# A nanobody against a Chloroflexota sugar phosphate isomerase/epimerase

An arginine on a target helix, with acidic neighbours along the chain, was the most distinctive residue of this site. The target was a sugar phosphate isomerase/epimerase from a Chloroflexota bacterium, possibly just one domain of it. All structures here were computed, so every binding effect is a prediction, not a measurement.

Target sequence: MNKTRVALLGTFADLHTHAIQYDLDELTRVVSETQPDLLGVEIERDEFERGDLGRAPIEVREALVPLARRSDAVIVPIGAASPDELRAPQAGLRAPLTRALDAALQALLKLANDARRVNSTWVGHSCGLICHLEEHTCGPRGRQAWKNTNERMLANIIAMVERDPGTRILAAVQCRRKHWLEPKMRAMPEIELVNYWEL

Starting nanobody: QVQLVESGGGLVQAGGSLRLSCAASGFTFSNYVRWWYRQAPGKEREWVAAISSRGVQTWYADSVKGRFTISRDNAKNTVYLQMNSLKPEDTAVYYCNVFIISRRSPFRDYWGQGTQVTVSA

Modelled complex:
Amino acid sequence: MNKTRVALLGTFADLHTHAIQYDLDELTRVVSETQPDLLGVEIERDEFERGDLGRAPIEVREALVPLARRSDAVIVPIGAASPDELRAPQAGLRAPLTRALDAALQALLKLANDARRVNSTWVGHSCGLICHLEEHTCGPRGRQAWKNTNERMLANIIAMVERDPGTRILAAVQCRRKHWLEPKMRAMPEIELVNYWEL
Amino acid sequence: QVQLVESGGGLVQAGGSLRLSCAASGFTFSNYVRWWYRQAPGKEREWVAAISSRGVQTWYADSVKGRFTISRDNAKNTVYLQMNSLKPEDTAVYYCNVFIISRRSPFRDYWGQGTQVTVSA
Repeated sequence: MNKTRVALLGTFADLHTHAIQYDLDELTRVVSETQPDLLGVEIERDEFERGDLGRAPIEVREALVPLARRSDAVIVPIGAASPDELRAPQAGLRAPLTRALDAALQALLKLANDARRVNSTWVGHSCGLICHLEEHTCGPRGRQAWKNTNERMLANIIAMVERDPGTRILAAVQCRRKHWLEPKMRAMPEIELVNYWEL
Repeated sequence: QVQLVESGGGLVQAGGSLRLSCAASGFTFSNYVRWWYRQAPGKEREWVAAISSRGVQTWYADSVKGRFTISRDNAKNTVYLQMNSLKPEDTAVYYCNVFIISRRSPFRDYWGQGTQVTVSA
């Protein structure tokens, strides 16, 4: 059975603009060196087709789309975060808990401050635990939105895989999604899930 | 010329069932993931379900999981959406979609014209 090599590259939205090693310039260098055939990015198809990047994560708008336009990589919109996902603060006692989990996630991501560390097994497990707690504390509407987005992104990644089996695929996804996506992708016989530096 | 034509919509009471079909012509989609979306009045279009090219893998929005089933018949170039235990919240225009990706050309996104599903209380 021929497998398609796929890598997930974890991203950090606004944290890429902070004083950390894994900034927008470093993200650009990582993707440029990887030279994927298909680059999956977190944006809706219709928004991308209209050129409306205003709702896109900063790394998609400011680094990934511009890079792909000056390279041979084909951008594939894999879906955008819903406004209702996970992150909406809730009134009362749950609001302090949500803020604490967000702070813990930000601290973890600052400690893993370069692309390779972000994509390491250690960070993946730690980020997974934090994201699991966030999923259970955000309420049913936020959890449903989170799952819907992730399922749709997974289906878009499979659409890339099924098109051309020899294609080198890199999907740039927020780090929170990586721990959700990777186990499901590993279970798929048509995918060889690799680290981005192995693509 | 590529056409996607949805059919099977209608008015149904809550708890009822409908089966939607999407016939494709002018192109063969046996190698492509097929999608269903829906759009309620005044809301943005939302994803409902997807099915892999061979039909082995299926994906569902959490709001329809367990109630809706996507299937395909590649010999007829048709995809289906079986909708059971319908709720008033399922009222929408339902669209089928195919999203064609190629490493050598811009991607292509084909949509049908939609079929209305109305679920009364």

Numbering runs sequentially along each chain, not by an antibody scheme. The arginine was target R45. Every replacement was in the binder, and each variant was built on the reference, the best design so far.

## 1. W35→F, W59→H, F99→W, R103→Y

Versus the starting design, this variant was probably a far weaker binder. In the reference, W35 (CDR1) and W59 (CDR2) had covered the target helix around A155. In CDR3, F99 had rested on target R45 and V76, and R103 had paired with target D37. Smaller rings may have covered the helix poorly, but no reliable pose emerged to check this.

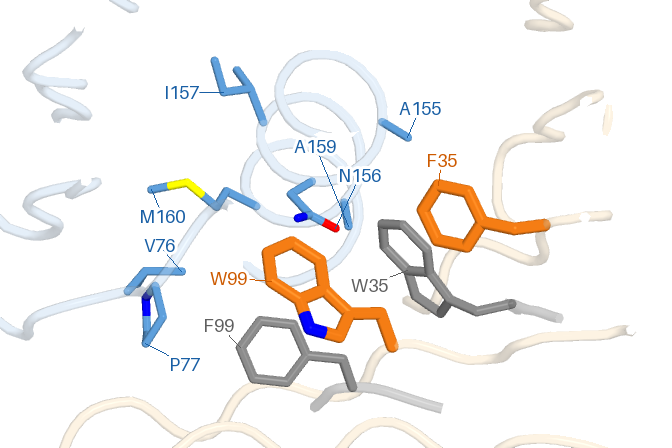
F99→W and W35→F near target V76, A155 and N156, with old side chains gray, new ones orange and target residues blue. Only one of the repeated predictions is pictured each time, with dashes for its possible hydrogen bonds; the text counts only contacts that most of the models share.

## 2. N97→S, F107→L

Put simply, these CDR3 replacements were predicted to make the binder stick far less tightly. N97 had hydrogen-bonded to target R45, and F107 had lain against target F48, E49 and P77. Serine has less reach and leucine lacks a flat ring, so either could have mattered. The modelled pose was uncertain.

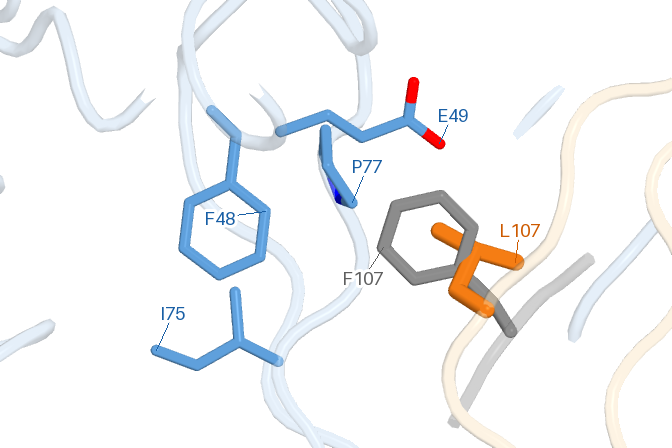
F107→L, laid onto the earlier pose, near target F48, E49 and P77.

## 3. W35→Y, W59→I, F99→E

With these replacements, computed affinity fell steeply. Both tryptophans over the target helix shrank, and an acid replaced the ring beside target V76. Lost nonpolar surface was a plausible cause, though the variant could not be placed with confidence.

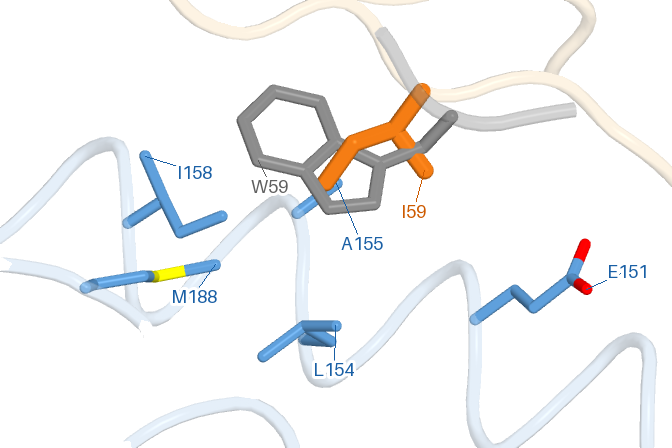
W59→I near target L154, A155 and I158.

## 4. N31→Y, R103→H, F107→Y, D109→N

Against the reference, this variant was probably much the weaker binder. N31 in CDR1 had only grazed target E162. In CDR3, the F107 ring gained a hydroxyl, while R103 and D109 gave up the charges that had paired with target D37 and R45. No dependable pose showed which change mattered.

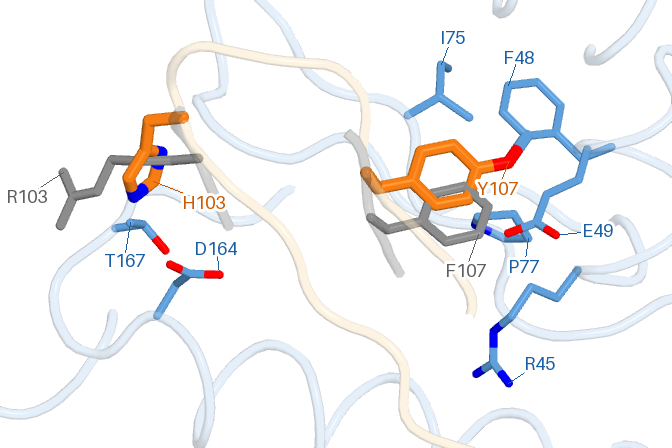
F107→Y and R103→H near target F48, P77, D164 and T167.

## 5. F99→L, I101→Y, S102→E, R103→S

These CDR3 replacements were expected to loosen binding greatly. I101 had nestled among target L38, V76, A159 and M160, a hydrophobic patch where tyrosine may have been too bulky. The loop also lost the F99 ring and the R103 charge, and gained an acid at the marginal position 102. Its placement was unresolved.

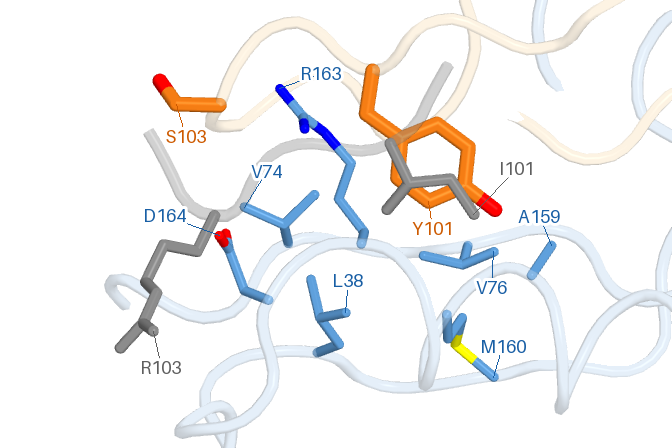
I101→Y and R103→S, laid onto the earlier pose, near target L38, V76, M160 and D164.

## 6. W35→V, I101→T

Where these replacements were made, predicted affinity dropped sharply. Valine offered target A155 and N156 far less surface than tryptophan, and threonine brought a hydroxyl to the hydrophobic patch. Both suggested poorer packing, although no trustworthy pose confirmed it.

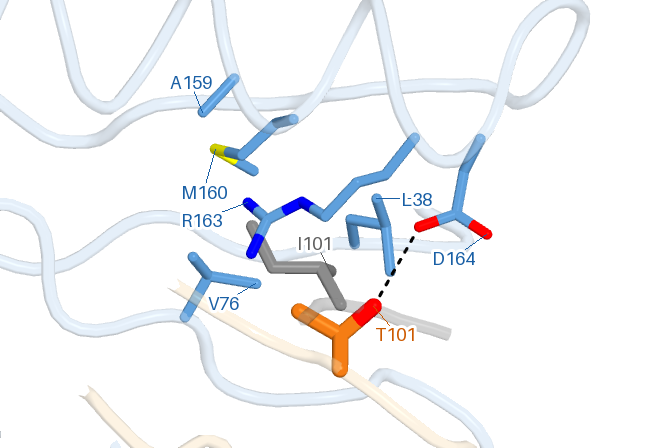
I101→T near target L38, V76, A159 and M160.

## 7. Y32→K, F99→W, R103→N, F107→Y

This variant probably bound far more weakly than the reference. Y32 in CDR1 had leaned on target R163, which could repel a lysine. Asparagine could not keep the salt bridge to target D37, and both CDR3 rings grew. Without a credible pose, the cause stayed open.

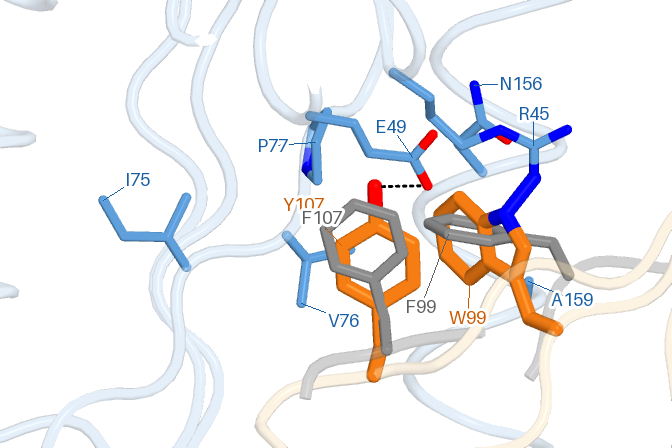
F99→W and F107→Y near target R45, V76 and P77.

## 8. S53→R, I100→L, S102→K, R103→G

In the model, these replacements made the binder hold much less tightly. S53 in CDR2 had hydrogen-bonded to target E162, a close fit that arginine may have crowded. I100 and S102 had made only glancing contact, while glycine removed the side chain reaching target D37 and T167. No clear pose was found.

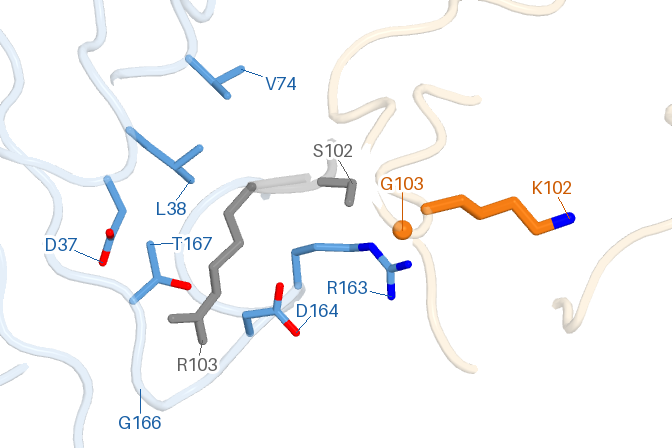
R103→G and S102→K, laid onto the earlier pose, near target D37, V74 and R163.

## 9. S52→D, P106→G

With this pair, predicted affinity climbed steeply, and the variant became the reference. The contacts did not explain the gain. S52 in CDR2 had brushed target E162, and D52 sat near the like charges of target E162 and E190. P106 in CDR3 had made no lasting contact, and G106 just grazed target V74. Glycine may have let the loop settle better, but neither replacement was tested alone.

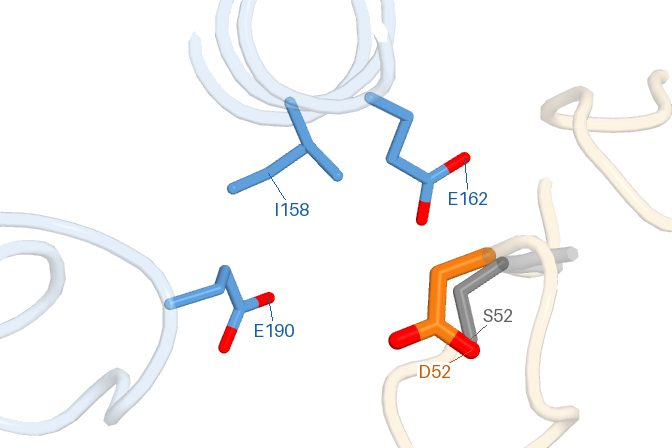
S52→D near target I158, E162 and E190.

## 10. W35→Y, I101→K, G106→E

Versus the new reference, this variant was probably a far weaker binder. Y35 traded packing on the target helix for a hydrogen bond to N156. K101 formed a salt bridge with target D164 but abandoned L38, V76 and M160. E106 made no steady contact, and binder F107 shifted from target E49 and P77 to V76. The new polar bonds apparently did not repay the lost packing.

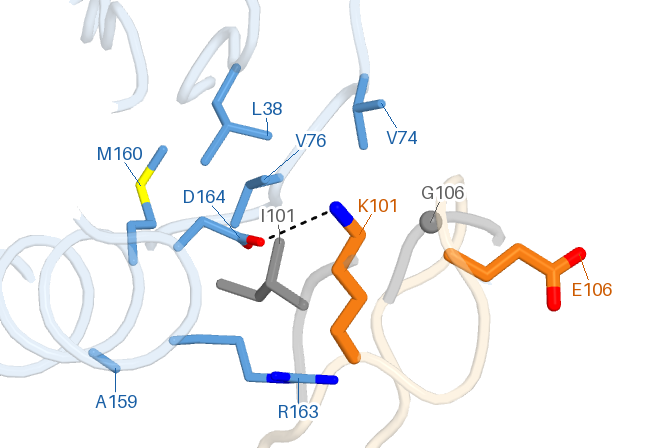
I101→K and G106→E near target L38, V74, V76 and D164.

## 11. N31→G, F99→P, F107→Y

Put simply, these replacements were predicted to tighten binding, and all were carried forward. G31 lost a backbone hydrogen bond to target R163. P99 kept contact with target R45 but left V76, which Y107 picked up in place of E49 while retaining F48 and P77. The binder's own framework R45 gained a salt bridge to target D46.

Proline may have made room for the tyrosine or stiffened CDR3. Y107 had also appeared in variants 4 and 7, so its value could depend on its neighbours.

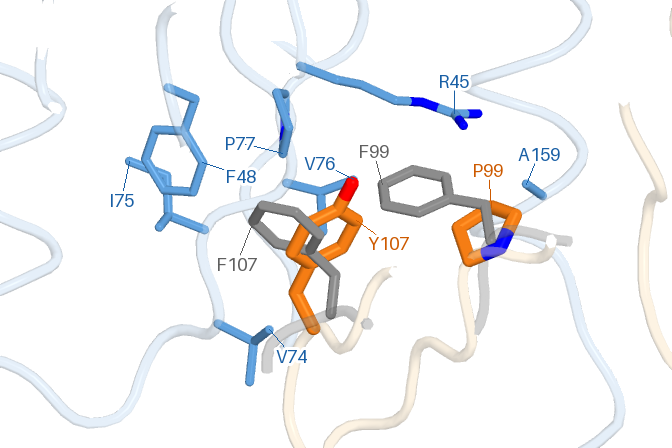
F107→Y and F99→P near target R45, F48, V76 and P77.

## 12. T28→D, R54→K, Q57→Y, D109→N

Here computed affinity rose, giving a new reference. Position 28 in CDR1 made no steady contact before or after. In CDR2, K54 lost the arginine's salt bridge to target E190, but Y57 hydrogen-bonded to E190 and packed on M188, which Q57 had only skimmed in the reference.

D109 had paired with target R45 while lying close to the like-charged E49. Neutral N109 packed against both and hydrogen-bonded to E49, and binder W111 also gained a bond to E49. Relief of repulsion may have helped, although N109 had not rescued variant 4.

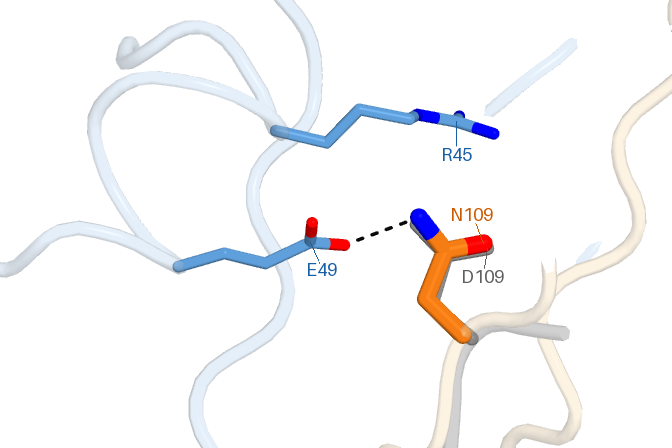
D109→N near target R45 and E49.

## 13. S53→Y, W59→N, N97→K, Y107→E

Compared with the reference, this variant was probably much weaker, and it adopted a different pose. Y53 met target R163 instead of E162. N59 left target A155 and I158 to hydrogen-bond with the backbone of A68, R69 and S71. K97 lost the bond to target R45, and E107 had no steady partner. Removing several anchors at once likely unseated the binder.

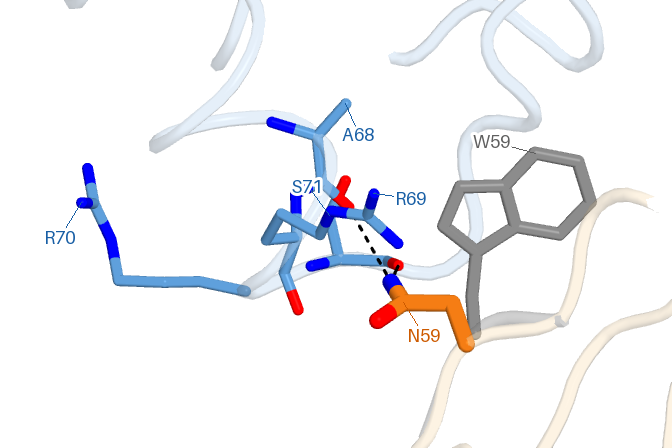
W59→N, with the old binder laid onto the new pose, near target A68, R69 and S71.

## 14. Y57→S, P99→K, R103→L, Y107→W

These replacements were expected to weaken the binder's grip greatly. Serine removed the ring on target M188, lysine risked repelling target R45, and leucine could not pair with target D37 and D164. Tryptophan enlarged the ring that had lain on target F48 and P77. No convincing pose tested these ideas.

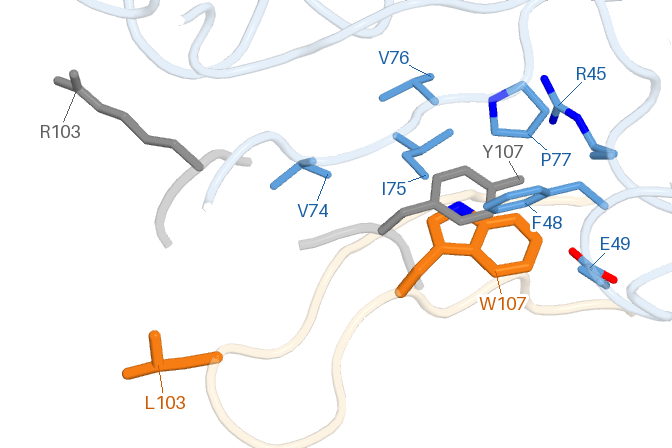
R103→L and Y107→W, laid onto the earlier pose, near target F48, V74 and P77.

## 15. Y32→D, W35→N, P99→E, R103→L

With these replacements, modelled affinity fell a long way. D32 and E99 formed salt bridges with target R163 and R45, and L103 packed on target D37, L38, V74 and T167. However, N35 lost all the tryptophan's steady contacts, position 103 lost its salt bridges, and binder N97 released target R45. Complementary charges apparently could not offset these losses.

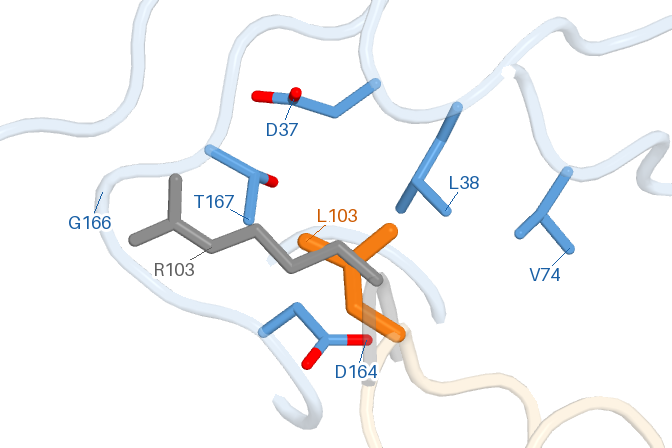
R103→L near target D37, L38, V74 and T167.

## 16. V33→R, D52→P, S102→M

This variant was probably a far poorer binder than the reference. V33 in CDR1 had fitted against target I158 and A159, perhaps leaving no room for arginine. Proline removed the acid near target E162 but may have distorted CDR2, and S102 had been peripheral. The pose remained uncertain.

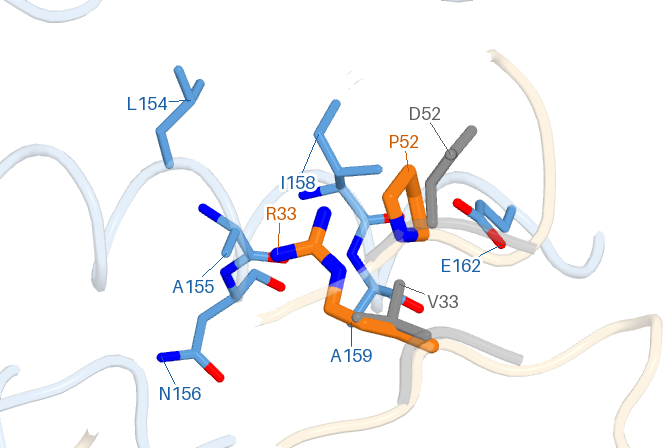
V33→R and D52→P, laid onto the earlier pose, near target I158, A159 and E162.

## 17. G31→S, V33→L, Y57→D

These replacements were predicted to make the binder stick much less tightly. G31 had only brushed target E162 and R163. Leucine may have crowded the helix where V33 had sat, and aspartate replaced a hydrogen-bonding ring with a charge that target E190 could repel. No reliable pose separated these effects.

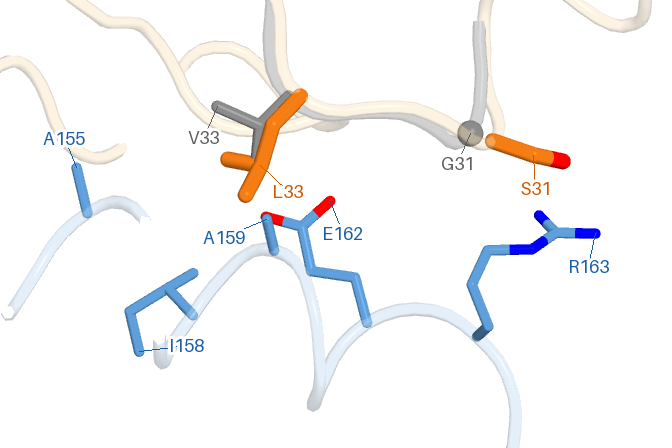
V33→L and G31→S, laid onto the earlier pose, near target I158, A159 and R163.

## What the predictions favored

Variant 12 was the best overall, combining the replacements of variants 9, 11 and 12. It had a confidently modelled interface and was predicted to bind far better than the start.

Final nanobody: QVQLVESGGGLVQAGGSLRLSCAASGFDFSGYVRWWYRQAPGKEREWVAAIDSKGVYTWYADSVKGRFTISRDNAKNTVYLQMNSLKPEDTAVYYCNVPIISRRSGYRNYWGQGTQVTVSA

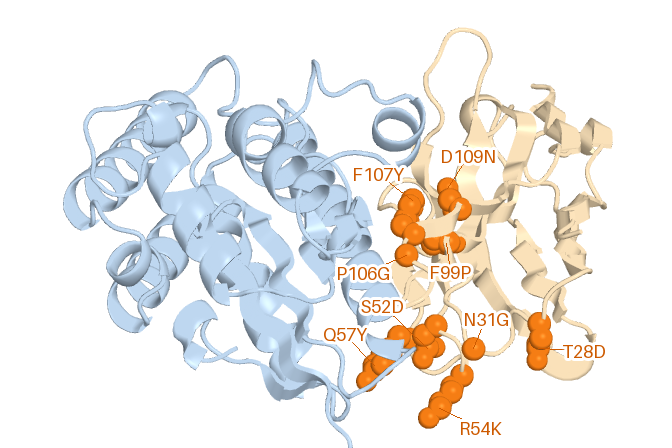
The final complex, with the target pale blue, the binder pale orange and side chains that differ from the start as orange spheres.

No replacement was tested alone, so these preferences are inferences. The predictions favored broad aromatic cover of the target helix around A155 by binder W35 and W59, with compact V33 alongside. They favored aliphatic I101 in the target's hydrophobic patch, Y107 on target F48 and P77 together with P99, and Y57 on target M188 and E190. Position 106 suited glycine, at least in company with D52.

Among the binder's polar positions, the models favored small S53 at target E162, Y32 at R163, and positive R103 at D37 and D164. Around target R45 and E49, they favored the neutral amides N97 and N109. The things to avoid were shrinking the tryptophans, enlarging positions 33 and 53, making position 101 polar, and trading nonpolar packing for extra salt bridges.